A binder at this site on the preprotein translocase subunit SecB, from Peptoniphilaceae, faces a mixed chemical problem. A strand offers backbone groups for hydrogen bonding, with both oily and acidic side chains along it, while a nearby helix presents isoleucines and a valine beside a positively charged lysine. How can an 89-residue minibinder cover the oily surface while satisfying the polar groups?

Target sequence: MEKVKESPFQFGNINIISIDFDCKKMLDKGNHEISIKREVKLFEIDNDIENNKFENRVVLMLEISTENKEAIISASIQGDFKIEGVENARAKVLFQQNAPALLLSYLRPILSVILQKSYFPVDIPFLDFTEPIEKKD

Starting binder: GINIFTARFPNPDDEDKVNVLVLRQAPEGDDGEALRAAVLKEFPALSGLPVEAEVEELSGRPFQFAQFSTDKGRKDELIAIMKAVLRAN

Co-folded model of the target and the binder:
Amino acid sequence: MEKVKESPFQFGNINIISIDFDCKKMLDKGNHEISIKREVKLFEIDNDIENNKFENRVVLMLEISTENKEAIISASIQGDFKIEGVENARAKVLFQQNAPALLLSYLRPILSVILQKSYFPVDIPFLDFTEPIEKKD
Amino acid sequence: GINIFTARFPNPDDEDKVNVLVLRQAPEGDDGEALRAAVLKEFPALSGLPVEAEVEELSGRPFQFAQFSTDKGRKDELIAIMKAVLRAN
């Protein structure tokens, strides 16, 4: 028993690569439209399609900006993810959706502190990596 | 390599100034005061403005923050100097 004992989704080596915030004008208290751009890149560490074992480095790149571009937050974070016991197509979905969601959970607390110290009144919303991003606050 | 993160935003009390915030994961045992002293020692002409440095824990990791106010025309110079100081210490 137990030939496949590992969780199908494992991760490590979480590292925030960059954060930059440029705010040209203070925002008034109230509703502000923000635009969110994201990009997820995968870098192969070891992918064995025949045995359904996949290990990739996932990089989440995030840009959050006000509609007029007077405030722009840029950030990137990476981590190494290992997925076993699922076929290639399913693994790719997990790398492109679940892994970035996990990475964002590590990035958010630090972003929140930076924005608070910067008097930026907009909280970073939850992102759904399965749906298109629309303008929201 | 130490990753250094930056923010720059208007000074809420003086529209002619900009605040520059830099941060990094703090070196082990560092309380931030040595960094503040190094900045004041190495670049006193630049620091004609108030200098703040502190350490906060985020998710069990100590992060070092330093914030300065400067004239708008000196923003990029201050960022470059702070990165150099952080990298050297």
């Amino acid at each position: 028993m137990e030939k496949v004992k590992e969780s199908p989704f494992q991760f490590g080596n979480i590292n925030i690569i960059s954060i930059d915030f440029d705010c040209k004008k203070m925002l008034d208290k109230g509703n502000h439209e923000i635009s969110i751009k994201r990009e997820v890149k995968l870098f192969e560490i070891d992918n064995d399609i025949e045995n359904n074992k996949f290990e990739n480095r996932v990089v989440l790149m995030l840009e959050i900006s006000t509609e007029n571009k007077e405030a722009i937050i840029s950030a990137s974070i990476q981590g190494d993810f290992k997925i076993e016991g699922v076929e290639n197509a399913r693994a790719k979905v997990l790398f492109q959706q679940n892994a970035p969601a996990l990475l964002l959970s590590y990035l958010r607390p630090i972003l929140s502190v930076i924005l608070q110290k910067s008097y930026f009144p907009v909280d970073i919303p939850f992102l759904d990596f399965t749906e298109p991003i629309e303008k929201k606050d | 390599g130490i990753n250094i993160f930056t923010a720059r935003f208007p000074n809420p009390d003086d529209e002619d100034k900009v605040n520059v915030l830099v941060l990094r994961q703090a070196p082990e045992g560092d309380d931030g005061e040595a960094l503040r002293a190094a900045v004041l020692k190495e670049f006193p002409a630049l620091s004609g403005l108030p200098v703040e440095a502190e350490v906060e824990e985020l998710s069990g990791r100590p992060f070092q923050f330093a914030q300065f106010s400067t004239d708008k025309g000196r923003k990029d110079e201050l960022i470059a100097i702070m990165k150099a100081v952080l990298r050297a210490n």

Every structure and change in binding here comes from a computer prediction of the interface, with nothing measured.

At the start, the binder's first strand, Phe5 to Pro10, runs along target Ile16 to Met26, and its other strands face the target helix around Ile110, Val113, Ile114 and Lys117. All swaps are in the binder, and each mutant is built from and compared with the template, the best design so far.

## Mutant 1

Problem: How does Leu21Phe + Gln67Met compare with the template in predicted affinity?

Solution: It falls short. On the binder's second strand, the new ring meets target Ile114 and Lys117 as leucine does, while position 67 still only grazes Lys117. The extra bulk finds no new partner, and binder Asn3 loses its hydrogen bond to the target's Ile16 backbone, which may explain the decline.

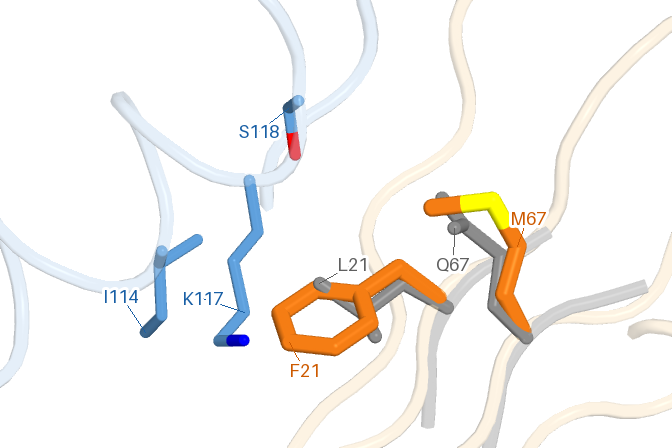
Leu21Phe + Gln67Met, with old side chains in gray, new ones in orange, and target Ile114, Lys117 and Ser118 in blue. Here and below, any dashes link polar atoms that lie close in one sampled model; only those that persist from model to model count as bonds in the text.

## Mutant 2

Problem: Which way does predicted binding move with Phe5Ala + Glu56Phe?

Solution: It stays about flat, so the template stands. Ala5 keeps target Ile19 but gives up Ile16 and Ser18. Phe56 trades a salt bridge with target Lys117 for contact with Val113. Binder Leu58 and Phe65 leave Val113, Leu58 reaches target Pro109, and binder Leu23 leaves Ile114, so packing seems mostly redistributed.

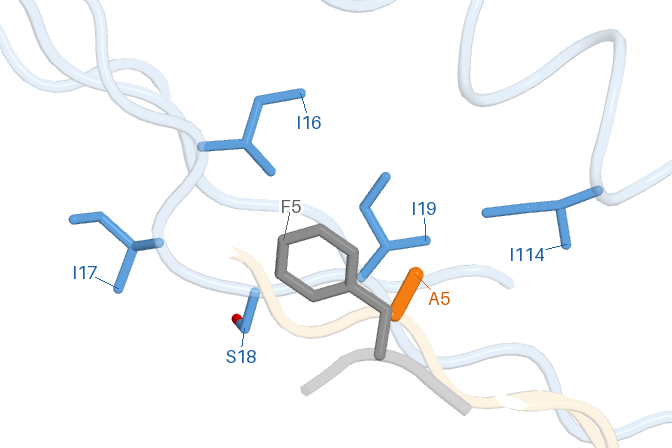
Phe5Ala beside target Ile16 through Ile19 and Ile114.

## Mutant 3

Problem: Is Phe5Val + Ala7Phe predicted to bind more strongly or more weakly?

Solution: Far more weakly, with no reliable placement on the target. In the template, Phe5 covers target Ile16, Ser18 and Ile19, and little Ala7 sits against target Phe21. A ring at position 7 may push the paired strands apart, but the two swaps cannot be judged separately.

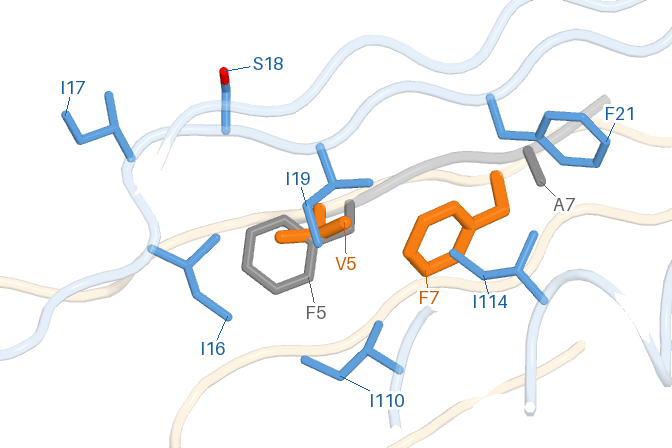
Phe5Val + Ala7Phe with target Ile16, Ile19, Phe21 and Ile114.

## Mutant 4

Problem: How does the expected affinity of Pro10Trp + Glu54Asp measure up to the template's?

Solution: It falls far short, and the bound arrangement is uncertain. Template Pro10 nestles against target Cys23 through Met26, while Glu54 pairs with target Lys117. Tryptophan may be too large for the first spot, and aspartate too short for the second.

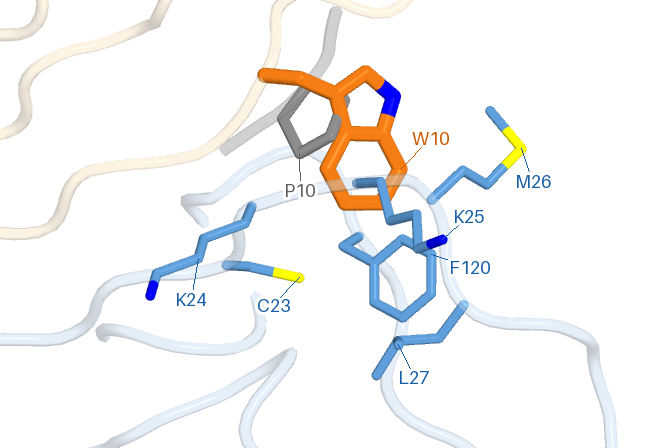
Pro10Trp with target Cys23 through Leu27 and Phe120.

## Mutant 5

Problem: In which direction does Leu21Ser + Glu54Trp take modelled binding?

Solution: Sharply downward, leaving no trustworthy complex to inspect. Serine removes the hydrocarbon that lies against target Ile114 and Lys117, and tryptophan removes a charge paired with Lys117. Either loss could loosen the hold on the helix.

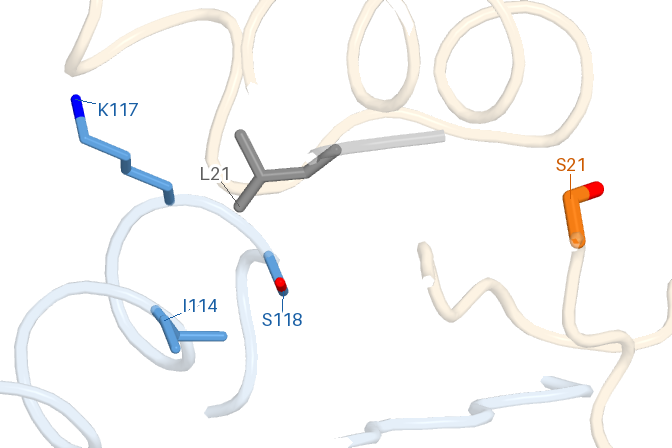
Leu21Ser, overlaid on the template's pose, near target Ile114, Lys117 and Ser118.

## Mutant 6

Problem: Is Thr6Val + Leu46Gln a stronger or weaker binder in the prediction?

Solution: Stronger, and both swaps enter the template. Val6 gives up threonine's hydrogen bond to target Asp20 but keeps the backbone bonds to target Ile19 and Phe21, and binder Asn3 gains contact with target Ile17. Valine suits a strand, and glutamine suits the binder helix, where position 46 makes no lasting target contact before or after. Either swap could be responsible.

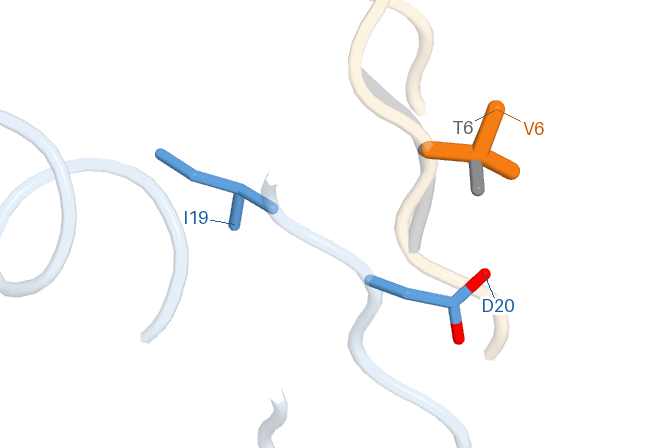
Thr6Val opposite target Ile19 and Asp20.

## Mutant 7

Problem: Where does Phe5His + Ala7Gly stand against the new template in computed affinity?

Solution: Below it. His5 keeps phenylalanine's contacts and adds a hydrogen bond to the target's Ile19 backbone, while binder Ser59 gains one to the Tyr106 backbone. Gly7, however, scarcely reaches target Phe21. Losing a methyl group and making the strand more flexible may outweigh the new bonds.

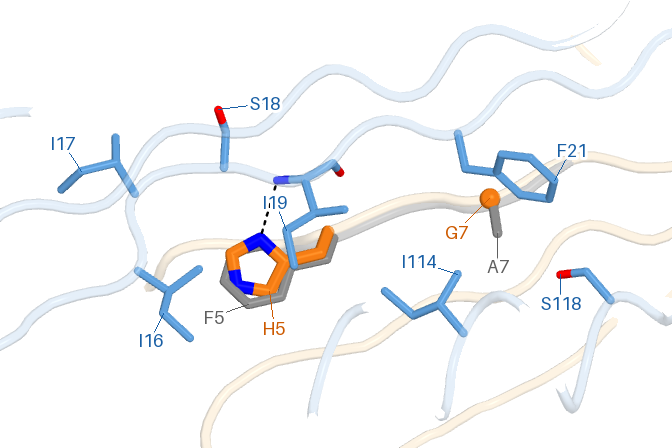
Phe5His + Ala7Gly along target Ile16 through Ile19 and Phe21.

## Mutant 8

Problem: Does predicted binding rise or fall with Phe5Leu + Ala7Ile?

Solution: It falls steeply. Leu5 keeps the same partners, and Ile7 reaches target Ile114 as well as Phe21. Yet binder Val6 loses its backbone bonds to target Ile19 and Phe21, and binder Arg8 its bond to target Cys23. The branched side chain at 7 plausibly acts as a wedge between the strands.

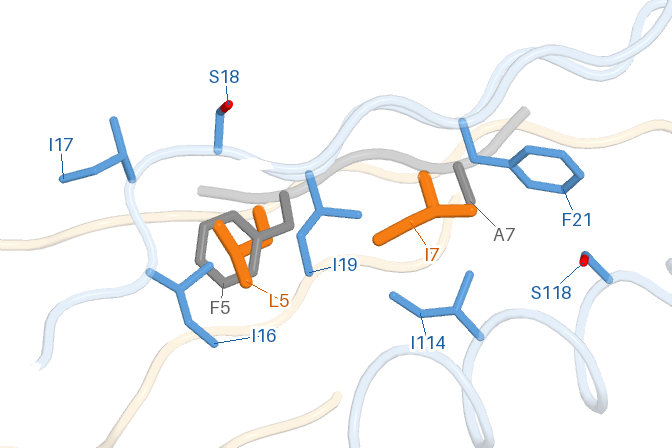
Phe5Leu + Ala7Ile with target Ile16, Ile19, Phe21 and Ile114.

## Mutant 9

Problem: Should we expect Val6Leu + Leu23Ile to bind more strongly or more weakly?

Solution: Neither; it is predicted to be about on par, and is not kept. Leu6 holds the same backbone bonds to target Ile19 and Phe21, which need no particular side chain. Binder Ile23 meets target Ile114 as leucine does, one oily isomer replacing another.

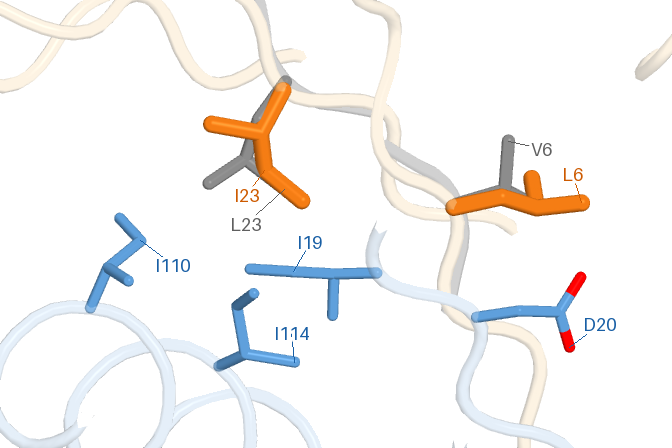
Val6Leu + Leu23Ile with target Ile19, Asp20, Ile110 and Ile114.

## Mutant 10

Problem: How does Ala7Leu + Phe9Arg fare against the template in predicted affinity?

Solution: It trails badly, with no dependable binding geometry. Template Ala7 fits against target Phe21, and Phe9 rests on target Ser118 and Tyr119. Leucine may crowd the strand pairing, while arginine puts a flexible, charged chain where a flat ring lies.

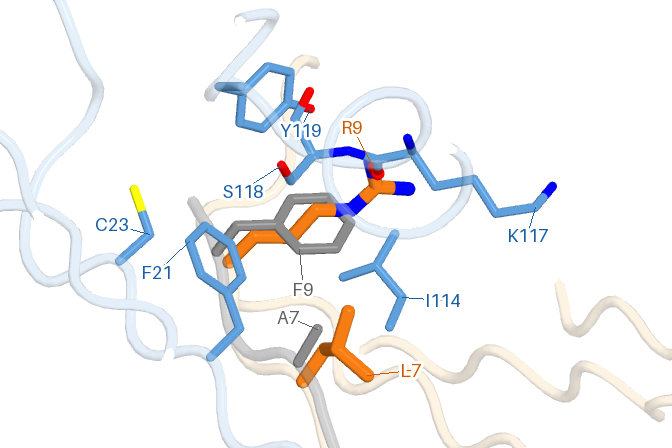
Ala7Leu + Phe9Arg among target Phe21, Lys117, Ser118 and Tyr119.

## Mutant 11

Problem: Which way does Pro12Trp + Leu58Met move computed binding?

Solution: Downward. Met58 adds target Pro109 to leucine's partners, Ile110 and Val113. In the binder loop, though, Trp12 meets target Met26 instead of Tyr119, and binder Phe9 also leaves Tyr119 while gaining target Phe21. Uncovering that tyrosine may cost more than the new contacts repay.

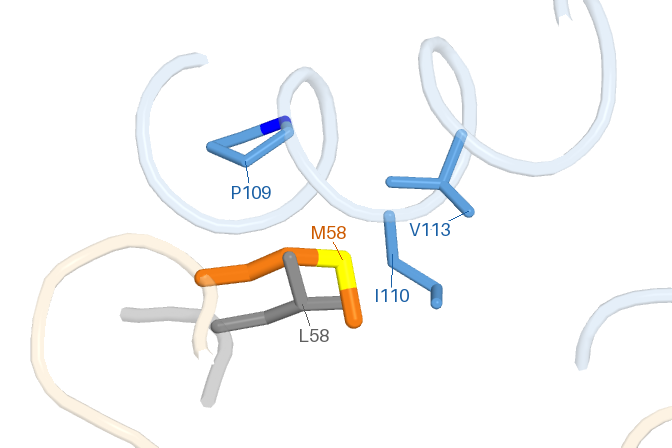
Leu58Met beside target Pro109, Ile110 and Val113.

## Mutant 12

Problem: Does Phe63Arg + Phe65Leu make a stronger or weaker predicted binder?

Solution: A much weaker one. On the fourth strand, Arg63 still meets target Ile110, but brings charge to an oily surface. Where Phe65 covers target Val113 and Lys117, leucine only brushes Val113, and binder Leu23 loses target Ile114. The nonpolar cover over the helix appears to thin.

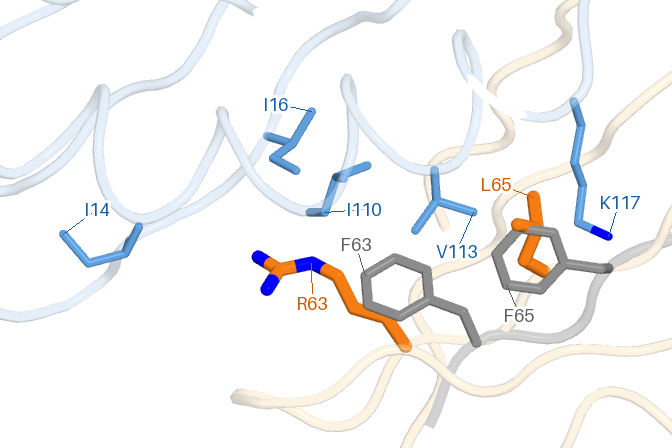
Phe63Arg + Phe65Leu with target Ile16, Ile110, Val113 and Lys117.

## Mutant 13

Problem: How does Ala7Val + Phe65Ala compare in modelled affinity?

Solution: It lands far below the template. Val7 keeps target Phe21 and adds Ile114, but Ala65 is too short to hold target Val113 and Lys117. The missing ring, extra bulk at position 7, or both could account for the drop.

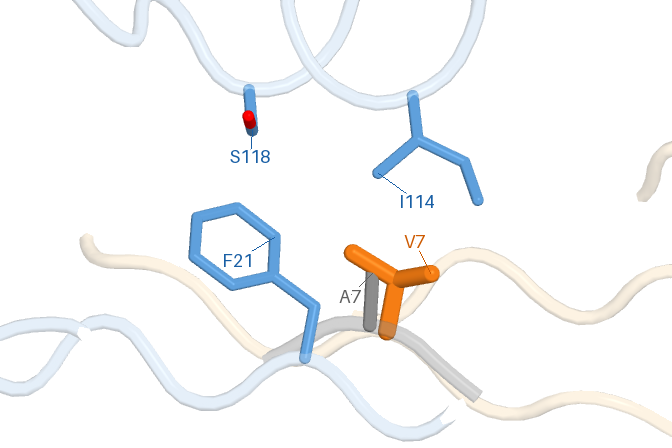
Ala7Val near target Phe21, Ile114 and Ser118.

## Mutant 14

Problem: Where does predicted binding go with Leu21Pro + Leu23Met?

Solution: A long way down. Binder Met23 reaches target Ile110 in addition to Ile114, but Pro21 abandons target Lys117 and merely skims Ser118. Proline also lacks a backbone amide hydrogen, so it may disturb the binder's own sheet here.

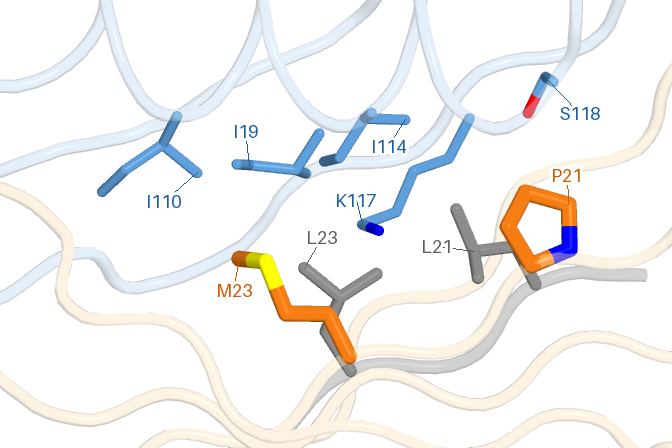
Leu21Pro + Leu23Met facing target Ile110, Ile114, Lys117 and Ser118.

## Mutant 15

Problem: Is Pro10Val + Phe63Ala computed to be stronger or weaker than the template?

Solution: Far weaker. Val10 gains a backbone bond to target Cys23, but its packing narrows from Cys23 through Met26 to just Lys25 and Met26. Ala63 loses target Ile110, the binder shifts, and its Asn3 leaves target Ile17. A new hydrogen bond apparently cannot replace so much fit.

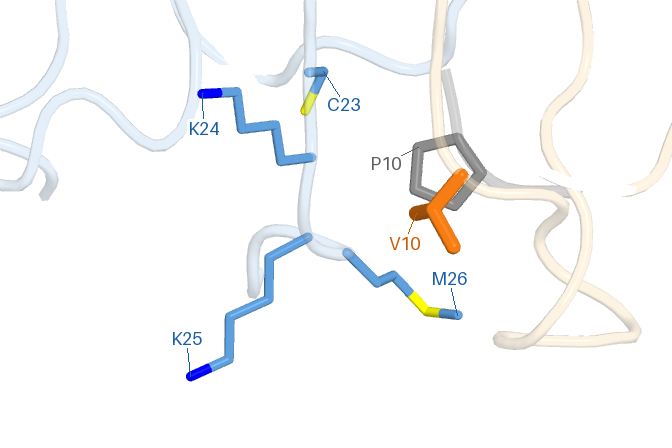
Pro10Val alongside target Cys23 through Met26.

## Mutant 16

Problem: How does Phe5Ser + Glu15Pro compare with the template in expected affinity?

Solution: It outperforms it, and both swaps carry forward. Ser5 gives up target Ile16 and Ser18 but stays against Ile19 and hydrogen-bonds to its backbone. Binder Gln25 and Ser59 gain bonds to the backbones of target Ile16 and Tyr106, respectively. Position 15 has no persistent target contact either way, though proline may stiffen its loop, so the credit cannot be assigned.

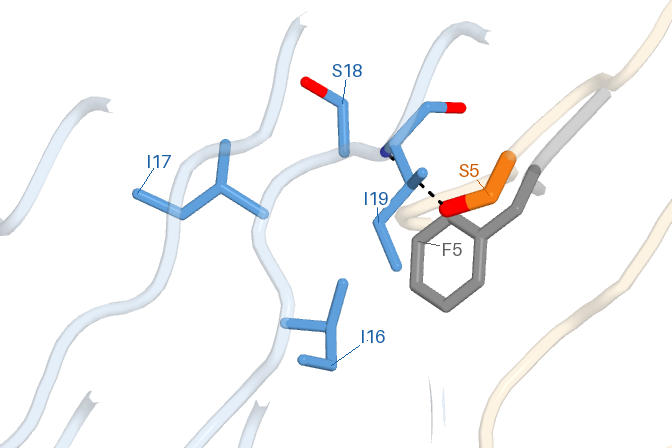
Phe5Ser next to target Ile16 through Ile19.

## Mutant 17

Problem: In which direction does Leu21Phe + Phe65Arg send predicted binding?

Solution: Steeply downward. Binder Phe21 keeps target Lys117 but loses Ile114. Arg65 replaces the ring over target Val113 and Lys117 with a positive charge near that lysine, and binder Glu54 loses its salt bridge there, suggesting repulsion. Binder Gln25 also loses its bond to target Ile16, although binder Arg8 gains contact with Asp22.

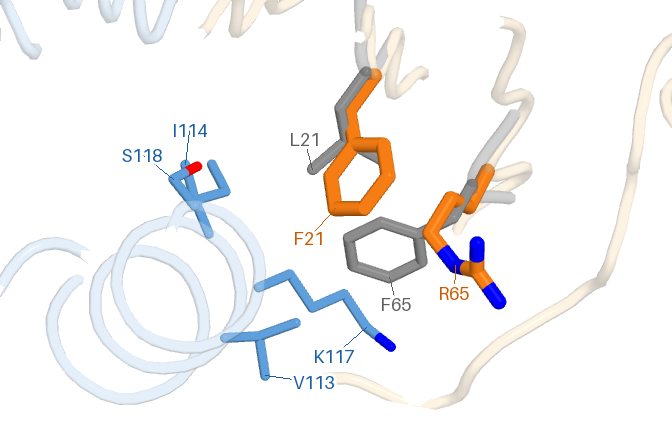
Leu21Phe + Phe65Arg with target Val113, Ile114, Lys117 and Ser118.

## Mutant 18

Problem: Is Phe65Leu + Thr70Val a stronger or weaker binder as modelled?

Solution: Neither; it is roughly level, and the template stays. Leu65 retains target Lys117 but loses Val113, and position 70 remains out of regular contact. At target Ile16, binder Asn3 gains packing while Gln25 loses its bond. Leucine's acceptability here points toward Phe63Arg as the main trouble in mutant 12, though the templates differ.

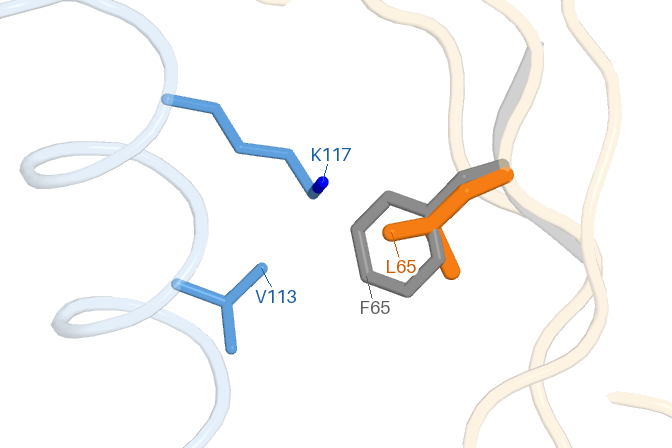
Phe65Leu beside target Val113 and Lys117.

## What the target wants

The best design overall is mutant 16, carrying Phe5Ser + Thr6Val + Glu15Pro + Leu46Gln. It is predicted to bind far better than the start, with a confidently modelled interface.

Final binder: GINISVARFPNPDDPDKVNVLVLRQAPEGDDGEALRAAVLKEFPAQSGLPVEAEVEELSGRPFQFAQFSTDKGRKDELIAIMKAVLRAN

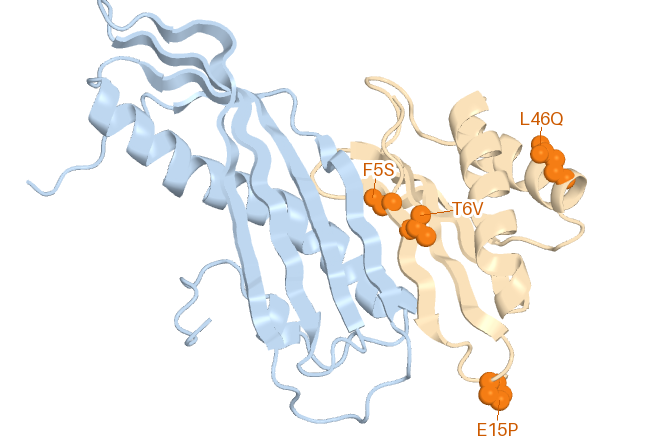
The final complex, with the target in pale blue, the binder in pale orange, and side chains that differ from the start as orange spheres.

The predictions favor close strand pairing, with binder positions 6 and 8 bonded to the backbone of target Ile19, Phe21 and Cys23, and Arg8 paired with target Asp20. Valine or leucine serves at 6, and position 5 can exchange its ring for a small hydrogen-bonding serine. Alanine looks best at 7: every mutant that changes it does worse, though always alongside another swap. Binder Pro10 fits target Cys23 through Met26, while Phe9 and Pro12 cover target Tyr119.

Over the target helix, the predictions favor nonpolar binder side chains: leucine at 21 and 58, leucine or isoleucine at 23, phenylalanine at 63, and phenylalanine or leucine at 65, with Glu54 balancing target Lys117. With the caution that paired swaps require, they argue against bulk at 7, proline at 21, alanine or arginine at 63 and 65, and extra side-chain contact bought at the cost of backbone pairing.